Student: How does a binder cover a site where greasy side chains sit among both positive and negative charges? The target is a GCN5-related N-acetyltransferase from Candidatus Sulfopaludibacter sp. SbA4.

Target sequence: MAFDFVIEKLGATHDAGEFDWGVESMTTWITRYALASKQSDTTQTYVLRRRDDQQIIGYYALSAGDVNREAAPERIAKGMPNYPIGVVVLTRLAVDTRFQGRGLAATLLQDAFARVERAADIVGVRALFVHAINDQAREFYLHQGFIASPIEPLHLMLPMKDLRATLKARKT

Starting minibinder, 73 residues: MSVEERLRAELRALVAEVVERGIKSKEELEEVFQEFIRDNREDVEALEEENPEVDPDLLLAFVLSVARRRRSR

Backbone model:
């Protein structure tokens, strides 16, 4: 069967009951906080589902944040004032264990790039930030073009310029 | 020039106004955004039709975060 999926904003019709990422904190977050409307008012969540199914099989969440200049790669910190650097934070990105190994994490990330690009220019943020939960996640983000913080090895950032270039390349 | 470029410029001006006025409540910011959307209905609808990944709630969340990080005013 051809794999046909939808990525959309989390809503009341979505079903998180069988979601399992393999790490309890990531599984618990979608079931206990996002669906129960307990996430902060500065966080937005987007879910991956099959077209004919309301079961959540992946998700990511975005918020705004900042990073001290010392923690940012030189490409991002260069030319900035001595105040914290505004970023969009990819607070979570998860794919159900039954669906891993199919490129769906990268698919979710590309959707996040598009949404981030539309909003970030207006508020002047410099990068998309992620806190990788372990070394495996860190390697995934490095492979996607993120740059590790010089002082926080699990903090990674993608400059908005690189994010936009990735989006333009996909349209050709 | 384009609809998108025009709306982005107006939205950046709106963000500056939000910060200058010291708006930090979600409810007040939602009112400001709804007024902006009403005033620019045709352009906003055109942008959303061409860009399904646009999420006004995401923009609102980001603006709220920026406004709250500024020194109290």
């Amino acid at each position: 069967m051809a794999f046909d999926f939808v990525i959309e904003k989390l809503g009341a019709t979505h079903d998180a009951g069988e979601f399992d990422w393999g790490v309890e904190s990531m599984t618990t977050w979608i079931t206990r906080y996002a669906l129960a409307s307990k996430q902060s008012d500065t966080t937005q969540t987007y879910v991956l589902r099959r077209r004919d199914d309301q079961q959540i099989i992946g998700y990511y969440a975005l918020s705004a944040g900042d990073v001290n200049r010392e923690a940012a790669p030189e490409r991002i910190a260069k030319g900035m004032p001595n105040y914290p650097i505004g970023v969009v934070v990819l607070t979570r990105l998860a794919v159900d264990t039954r669906f891993q190994g199919r490129g769906l994490a990268a698919t979710l990330l590309q959707d996040a790039f598009a949404r981030v690009e539309r909003a970030a220019d207006i508020v002047g943020v410099r990068a998309l930030f992620v806190h990788a939960i372990n070394d495996q996640a860190r390697e995934f983000y490095l492979h996607q073009g993120f740059i590790a913080s010089p002082i926080e090895p699990l903090h990674l950032m993608l400059p908005m310029k690189d994010l936009r270039a990735t989006l333009k390349a996909r349209k050709t | 020039m384009s609809v998108e470029e025009r709306l982005r410029a107006e939205l950046r001006a709106l963000v500056a106004e939000v910060v200058e006025r010291g708006i930090k409540s979600k409810e007040e910011l939602e009112e400001v955004f709804q007024e902006f959307i009403r005033d620019n209905r045709e352009d906003v609808e055109a942008l959303e039709e061409e860009n399904p990944e646009v999420d006004p709630d995401l923009l609102l969340a980001f603006v709220l975060s920026v406004a709250r990080r500024r020194r109290s005013r």

Tutor: It has to bury nonpolar surface while leaving charges paired or in water. Every complex here is a model, and every outcome is a prediction rather than a measurement. Initially, binder helix 3 covers a nonpolar patch including target A64, V88 and V123. The preceding loop meets target K9, Y46, R115 and R118, while helix 1 faces target R118, D121 and I122.

Student: R73→Q changes the binder's terminal residue, which has no stable target contact. Does it disrupt association?

Tutor: Yes, predicted association suffers, so the starting design remains the current lead. The variant finds no reliable binding position, leaving no contacts to explain why.

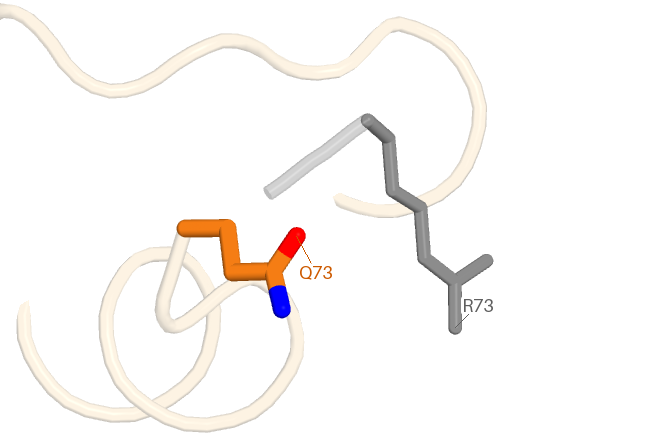
R73→Q overlaid on the earlier pose, with the old side chain gray and the new one orange; target residues, blue in close-ups, are too distant to appear. Only one of the repeated predictions is pictured each time, with dashes for its possible hydrogen bonds; the text counts only contacts that most of the models share.

Student: L7→I/F62→L/R73→Q adds two mutations to that one. Binder L7, in helix 1, has no regular partner, while F62, in helix 3, rests on target S63, A64, V88, A119 and V123. Does this undermine what the lead does well?

Tutor: No, it is predicted to build on it, and becomes the current lead. Binder L62 keeps target A64, V88 and V123, I7 makes no lasting contact, and Q73 grazes target Y83. A smaller hydrophobe may fit the patch more easily, but no single mutation can take the credit.

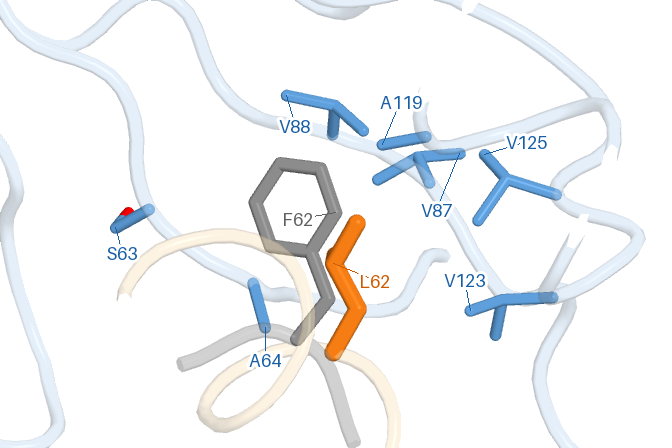
F62→L among target A64, V88, A119 and V123.

Student: In D55→E/L62→Y, the binder replaces that leucine and a loop aspartate that forms a salt bridge with target K9 and a hydrogen bond with target Y46. Is recognition compromised?

Tutor: Yes, severely in the prediction, with no trustworthy placement. Glutamate may overreach its partners, or tyrosine may bring a hydroxyl into nonpolar surroundings. The two effects cannot be separated.

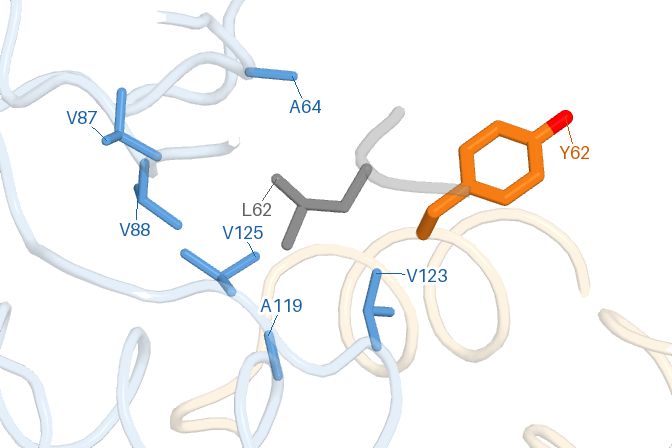
L62→Y overlaid on the earlier pose, near target A64, V88 and V123.

Student: E4→K/E53→Y removes two binder acids. E4, in helix 1, pairs with target R118. E53, in the loop, lies against target A114, R115 and R118, with a backbone hydrogen bond to R115. Is association disrupted?

Tutor: No, modelled association improves, making this the current lead. K4 forms a salt bridge with target D121, despite sitting near positive R118. Y53 retains the old contacts, and its ring may suit the flat arginine groups. Either mutation could be responsible.

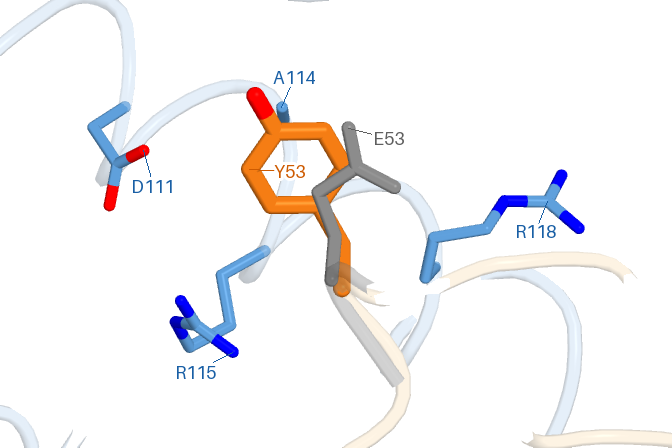
E53→Y beside target D111, A114, R115 and R118.

Student: What about L47→A/Q73→K? Binder L47, in helix 2, brushes target I122, and Q73 now rests against target Y83. Does the pair undermine the lead?

Tutor: Yes, predicted binding falls. Neither new residue holds a target contact, and binder K4 loses its salt bridge to target D121. Trimming the leucine may unsettle helix 1, though the lost terminal contact could also matter.

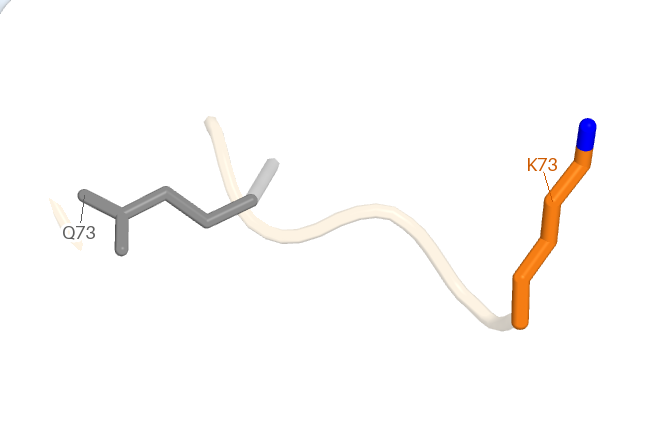
Q73→K with the old binder overlaid on the new pose and no target residue close enough to draw.

Student: V63→A shortens a helix 3 residue with no consistent target contact. Does it compromise recognition?

Tutor: No, computed recognition improves, and this becomes the current lead. A63 only just reaches target V123. The smaller side chain may let the helix settle more comfortably, but so light a contact explains little.

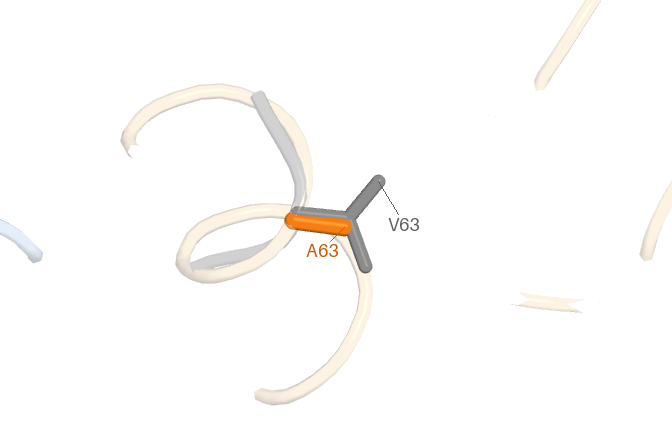
V63→A, with no target residue near enough to show.

Student: V32→M alters a helix 2 position that does not engage the target. Is association disrupted?

Tutor: No, predicted association is about the same, and the lead keeps valine. Methionine finds no target partner either, which probably explains the indifference.

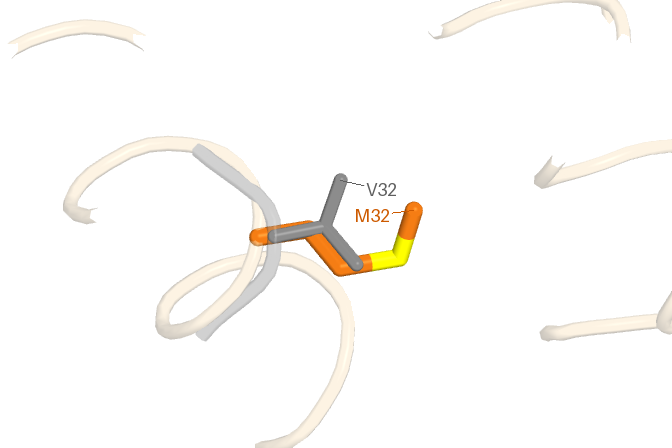
V32→M, with no target residue within drawing range.

Student: Y53→N/L62→Q replaces the binder's ring against target A114, R115 and R118, and its leucine on the nonpolar patch. Does that undermine the lead?

Tutor: Yes, the predicted loss is large. N53 merely skims its neighbours. Q62 stays on the patch and hydrogen-bonds to the backbone of target V87. That bond may not repay the cost of burying an amide, and losing the ring's packing may hurt too.

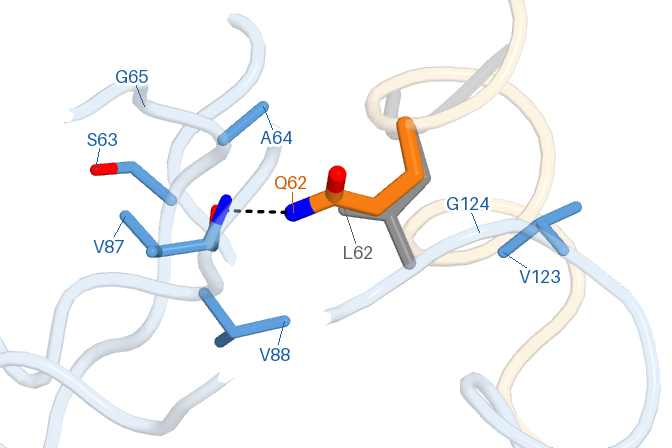
L62→Q among target A64, V87, V88 and V123.

Student: N51→D puts an acid where the binder's loop asparagine leans on target R118. Is recognition compromised?

Tutor: No, it is essentially unaffected in the model, and the lead stands. D51 gains a salt bridge to target R118, while binder V54 loses contact with that arginine. The ion pair may only offset the lost packing and the cost of shedding water.

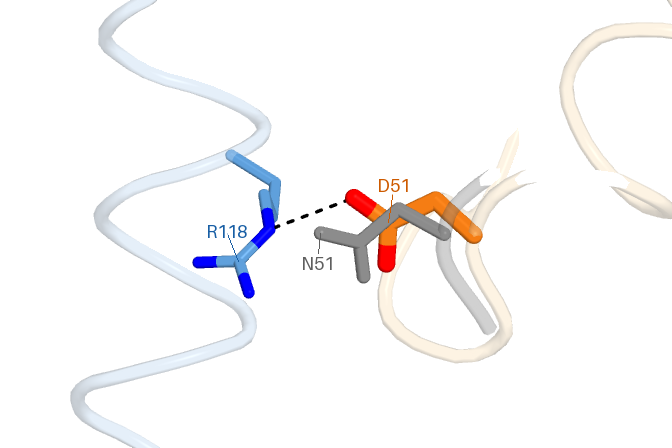
N51→D beside target R118.

Student: V18→I enlarges a helix 1 residue without a stable target contact. Does it disrupt association?

Tutor: No, association is predicted to strengthen, and this is now the current lead. I18 stays off the target, but binder Y53 gains a hydrogen bond to target D111, and binder R69 meets target P84. Altered packing within the binder may adjust how it presents its surface.

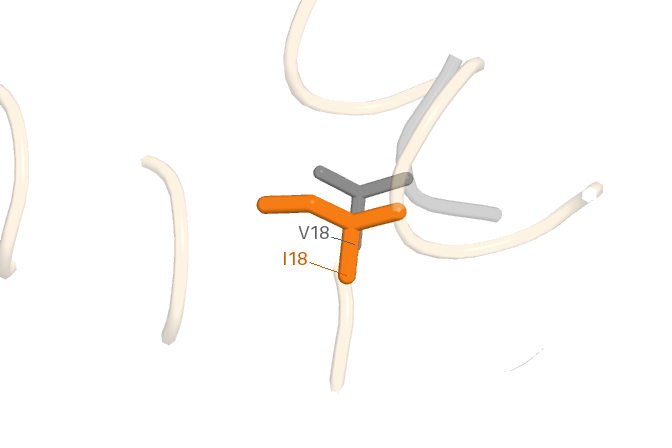
V18→I, with no target residue close enough to appear.

Student: V54→I enlarges a loop residue lying against target R118. Does it undermine the lead?

Tutor: No, it keeps pace in the prediction, but is not carried forward. I54 still meets target R118, while binder Y53 loses its bond to target D111. The extra carbon apparently adds little.

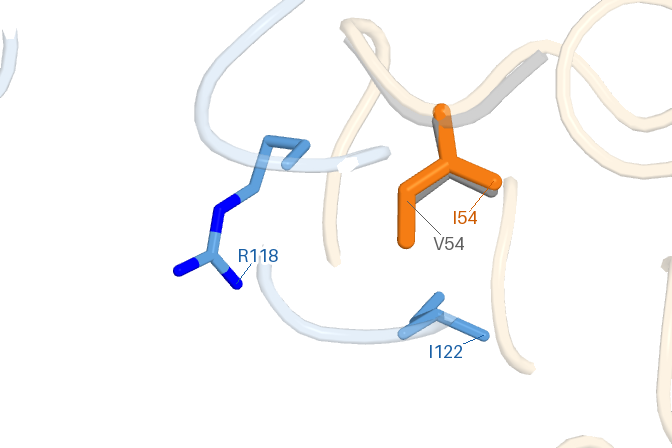
V54→I near target R118 and I122.

Student: N51→R puts a positive charge in place of the asparagine touching target R118. Is recognition compromised?

Tutor: Yes, predicted recognition drops sharply. R51 holds no target contact, and binder K4 loses its salt bridge to target D121 and its contact with I122. Repulsion from target R118, perhaps with excess bulk, would explain why asparagine and aspartate are tolerated here while arginine is not.

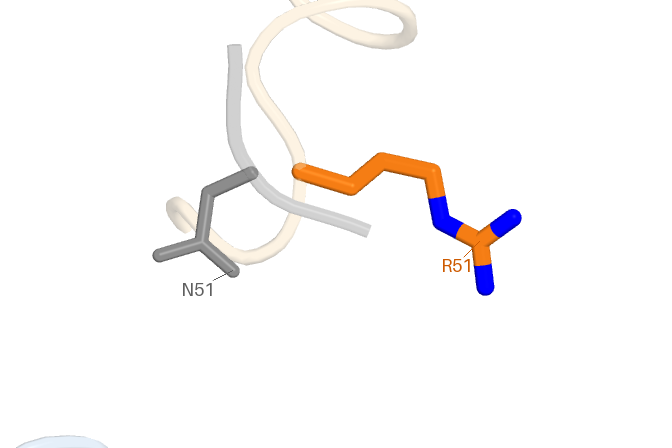
N51→R with the old binder overlaid on the new pose and no target residue in range.

Student: D39→E/N51→D/V54→I changes two loop residues touching target R118, plus a helix 2 aspartate with no regular target partner. Is association disrupted?

Tutor: No, modelled association is roughly unchanged, so the lead stays. E39 remains uninvolved, D51 pairs with target R118, and I54 grazes target R118 and I122. Binder P52 gains a backbone hydrogen bond to target R115 as Y53 loses its bond to target D111, so gains and losses may cancel.

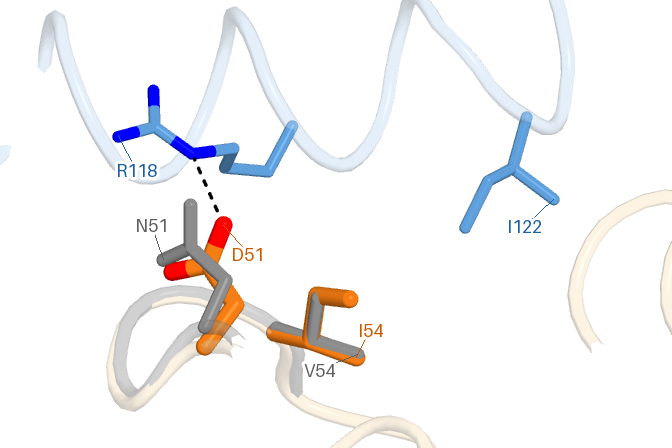
N51→D/V54→I near target R118 and I122.

Student: And N51→D alone, replacing that neighbour of target R118 now that the binder carries I18? Does it undermine the lead?

Tutor: No, it is expected to keep pace, without replacing it. The salt bridge forms again and binder L59 reaches target V123, but Y53 loses its bond to target D111 and V54 leaves target R118. This looks like another even trade.

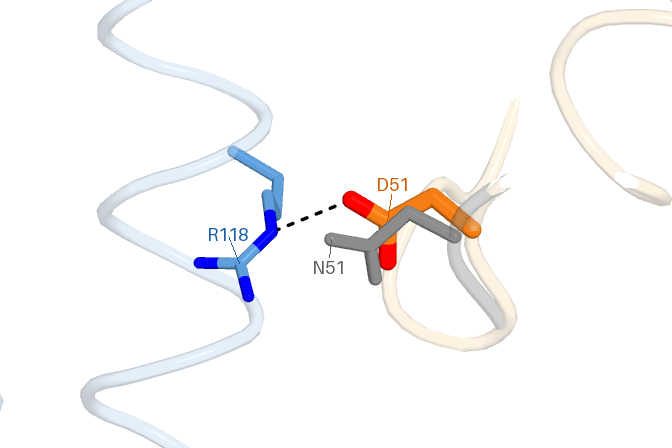
N51→D next to target R118.

Student: I7→R/R8→K changes helix 1. Binder I7 now brushes target I122, while R8 lies against it and holds target D121 by a salt bridge and a hydrogen bond to its backbone. Is recognition compromised?

Tutor: Yes, the computed loss is large. R7 has no lasting contact, K8 keeps only the salt bridge, and binder K4 loses its pairing with target D121. Lysine may be unable to match arginine's spread of hydrogen bonds, or a charge at position 7 may disturb the helix's packing.

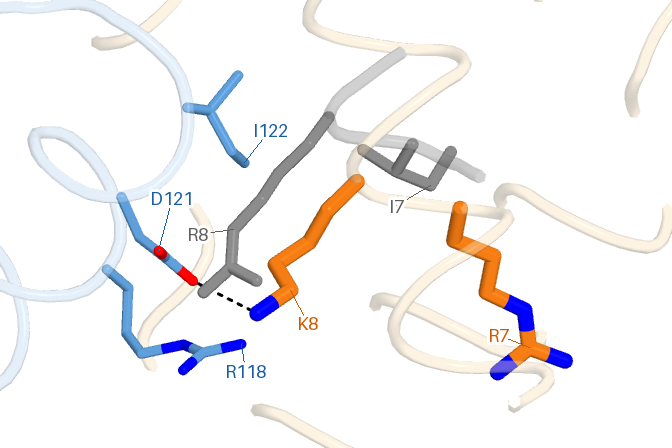
I7→R/R8→K near target R118, D121 and I122, with the old binder overlaid on the new pose.

Student: D55→Q neutralizes the binder's loop acid that engages target K9 and Y46. Does it disrupt association?

Tutor: Yes, predicted association is far weaker. Q55 still touches and hydrogen-bonds to target Y46, but loses target K9. This suggests that the salt bridge matters. Length may count too, since the earlier glutamate variant kept the charge and also fared badly, though it carried a second mutation.

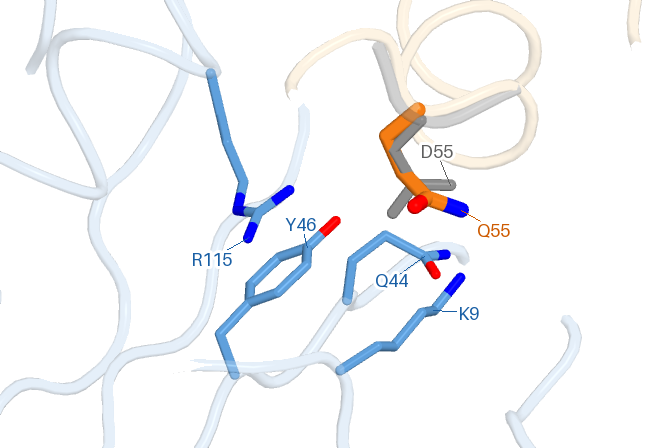
D55→Q among target K9, Q44, Y46 and R115.

Student: In V54→I/L59→V/V66→K, binder V54 starts against target R118. In helix 3, L59 covers target A119 and I122, and V66 grazes target V123. Does this undermine the lead?

Tutor: Yes, by a wide predicted margin. All three keep their partners, so the contacts do not explain it. Since V54→I alone is neutral, suspicion falls on thinner packing from V59 or the charge of K66 beside nonpolar surface.

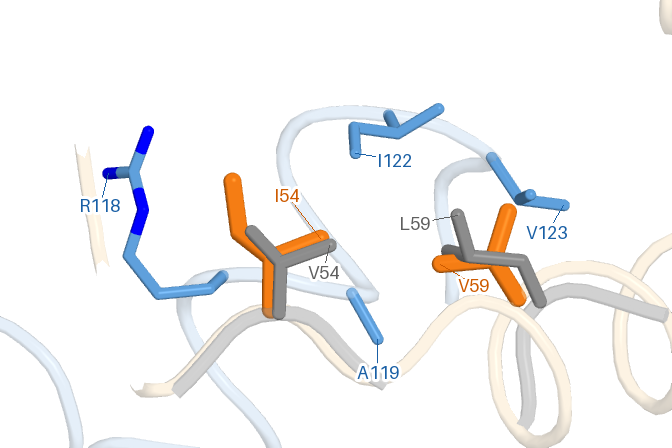
V54→I/L59→V near target R118, A119, I122 and V123.

Student: Which design is best overall?

Tutor: The one carrying E4→K/L7→I/V18→I/E53→Y/F62→L/V63→A/R73→Q. It is predicted to bind far better than the start, with a confidently modelled interface.

Final sequence: MSVKERIRAELRALVAEIVERGIKSKEELEEVFQEFIRDNREDVEALEEENPYVDPDLLLALALSVARRRRSQ

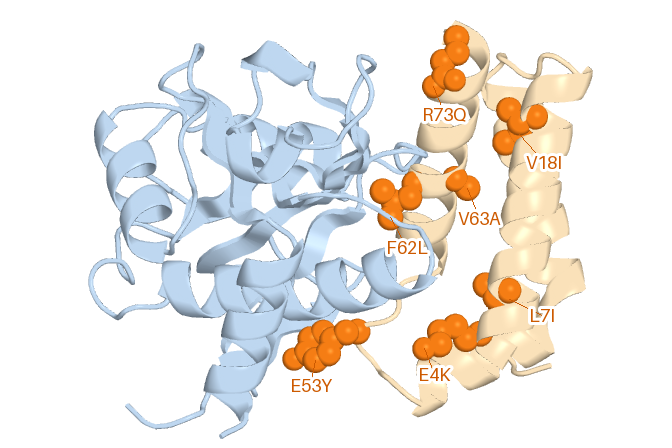
The final complex, with the target pale blue, the binder pale orange and side chains that differ from the start as orange spheres.

Student: What does this target want from a binder?

Tutor: The predictions favor a nonpolar centre with matched charges around it. Binder leucines 58, 59 and 62 cover the patch that includes target A64, V88, A119, I122 and V123. A short acid at binder 55 pairs with target K9 and Y46. Binder Y53 lies along target R115 and R118, while binder K4 and R8 hold target D121, although the evidence for positions 4, 8, 53, 59 and 62 comes from combined mutations. Binder I18 and A63 each help with little or no direct contact.

The predictions argue against arginine at binder 51 and glutamine at 55. Less certainly, they disfavor polar groups at 62, smaller side chains at 53 or 59, lysine at 8, and positive charges at 7 or 66. An extra salt bridge from binder 51 to target R118 brings no predicted gain.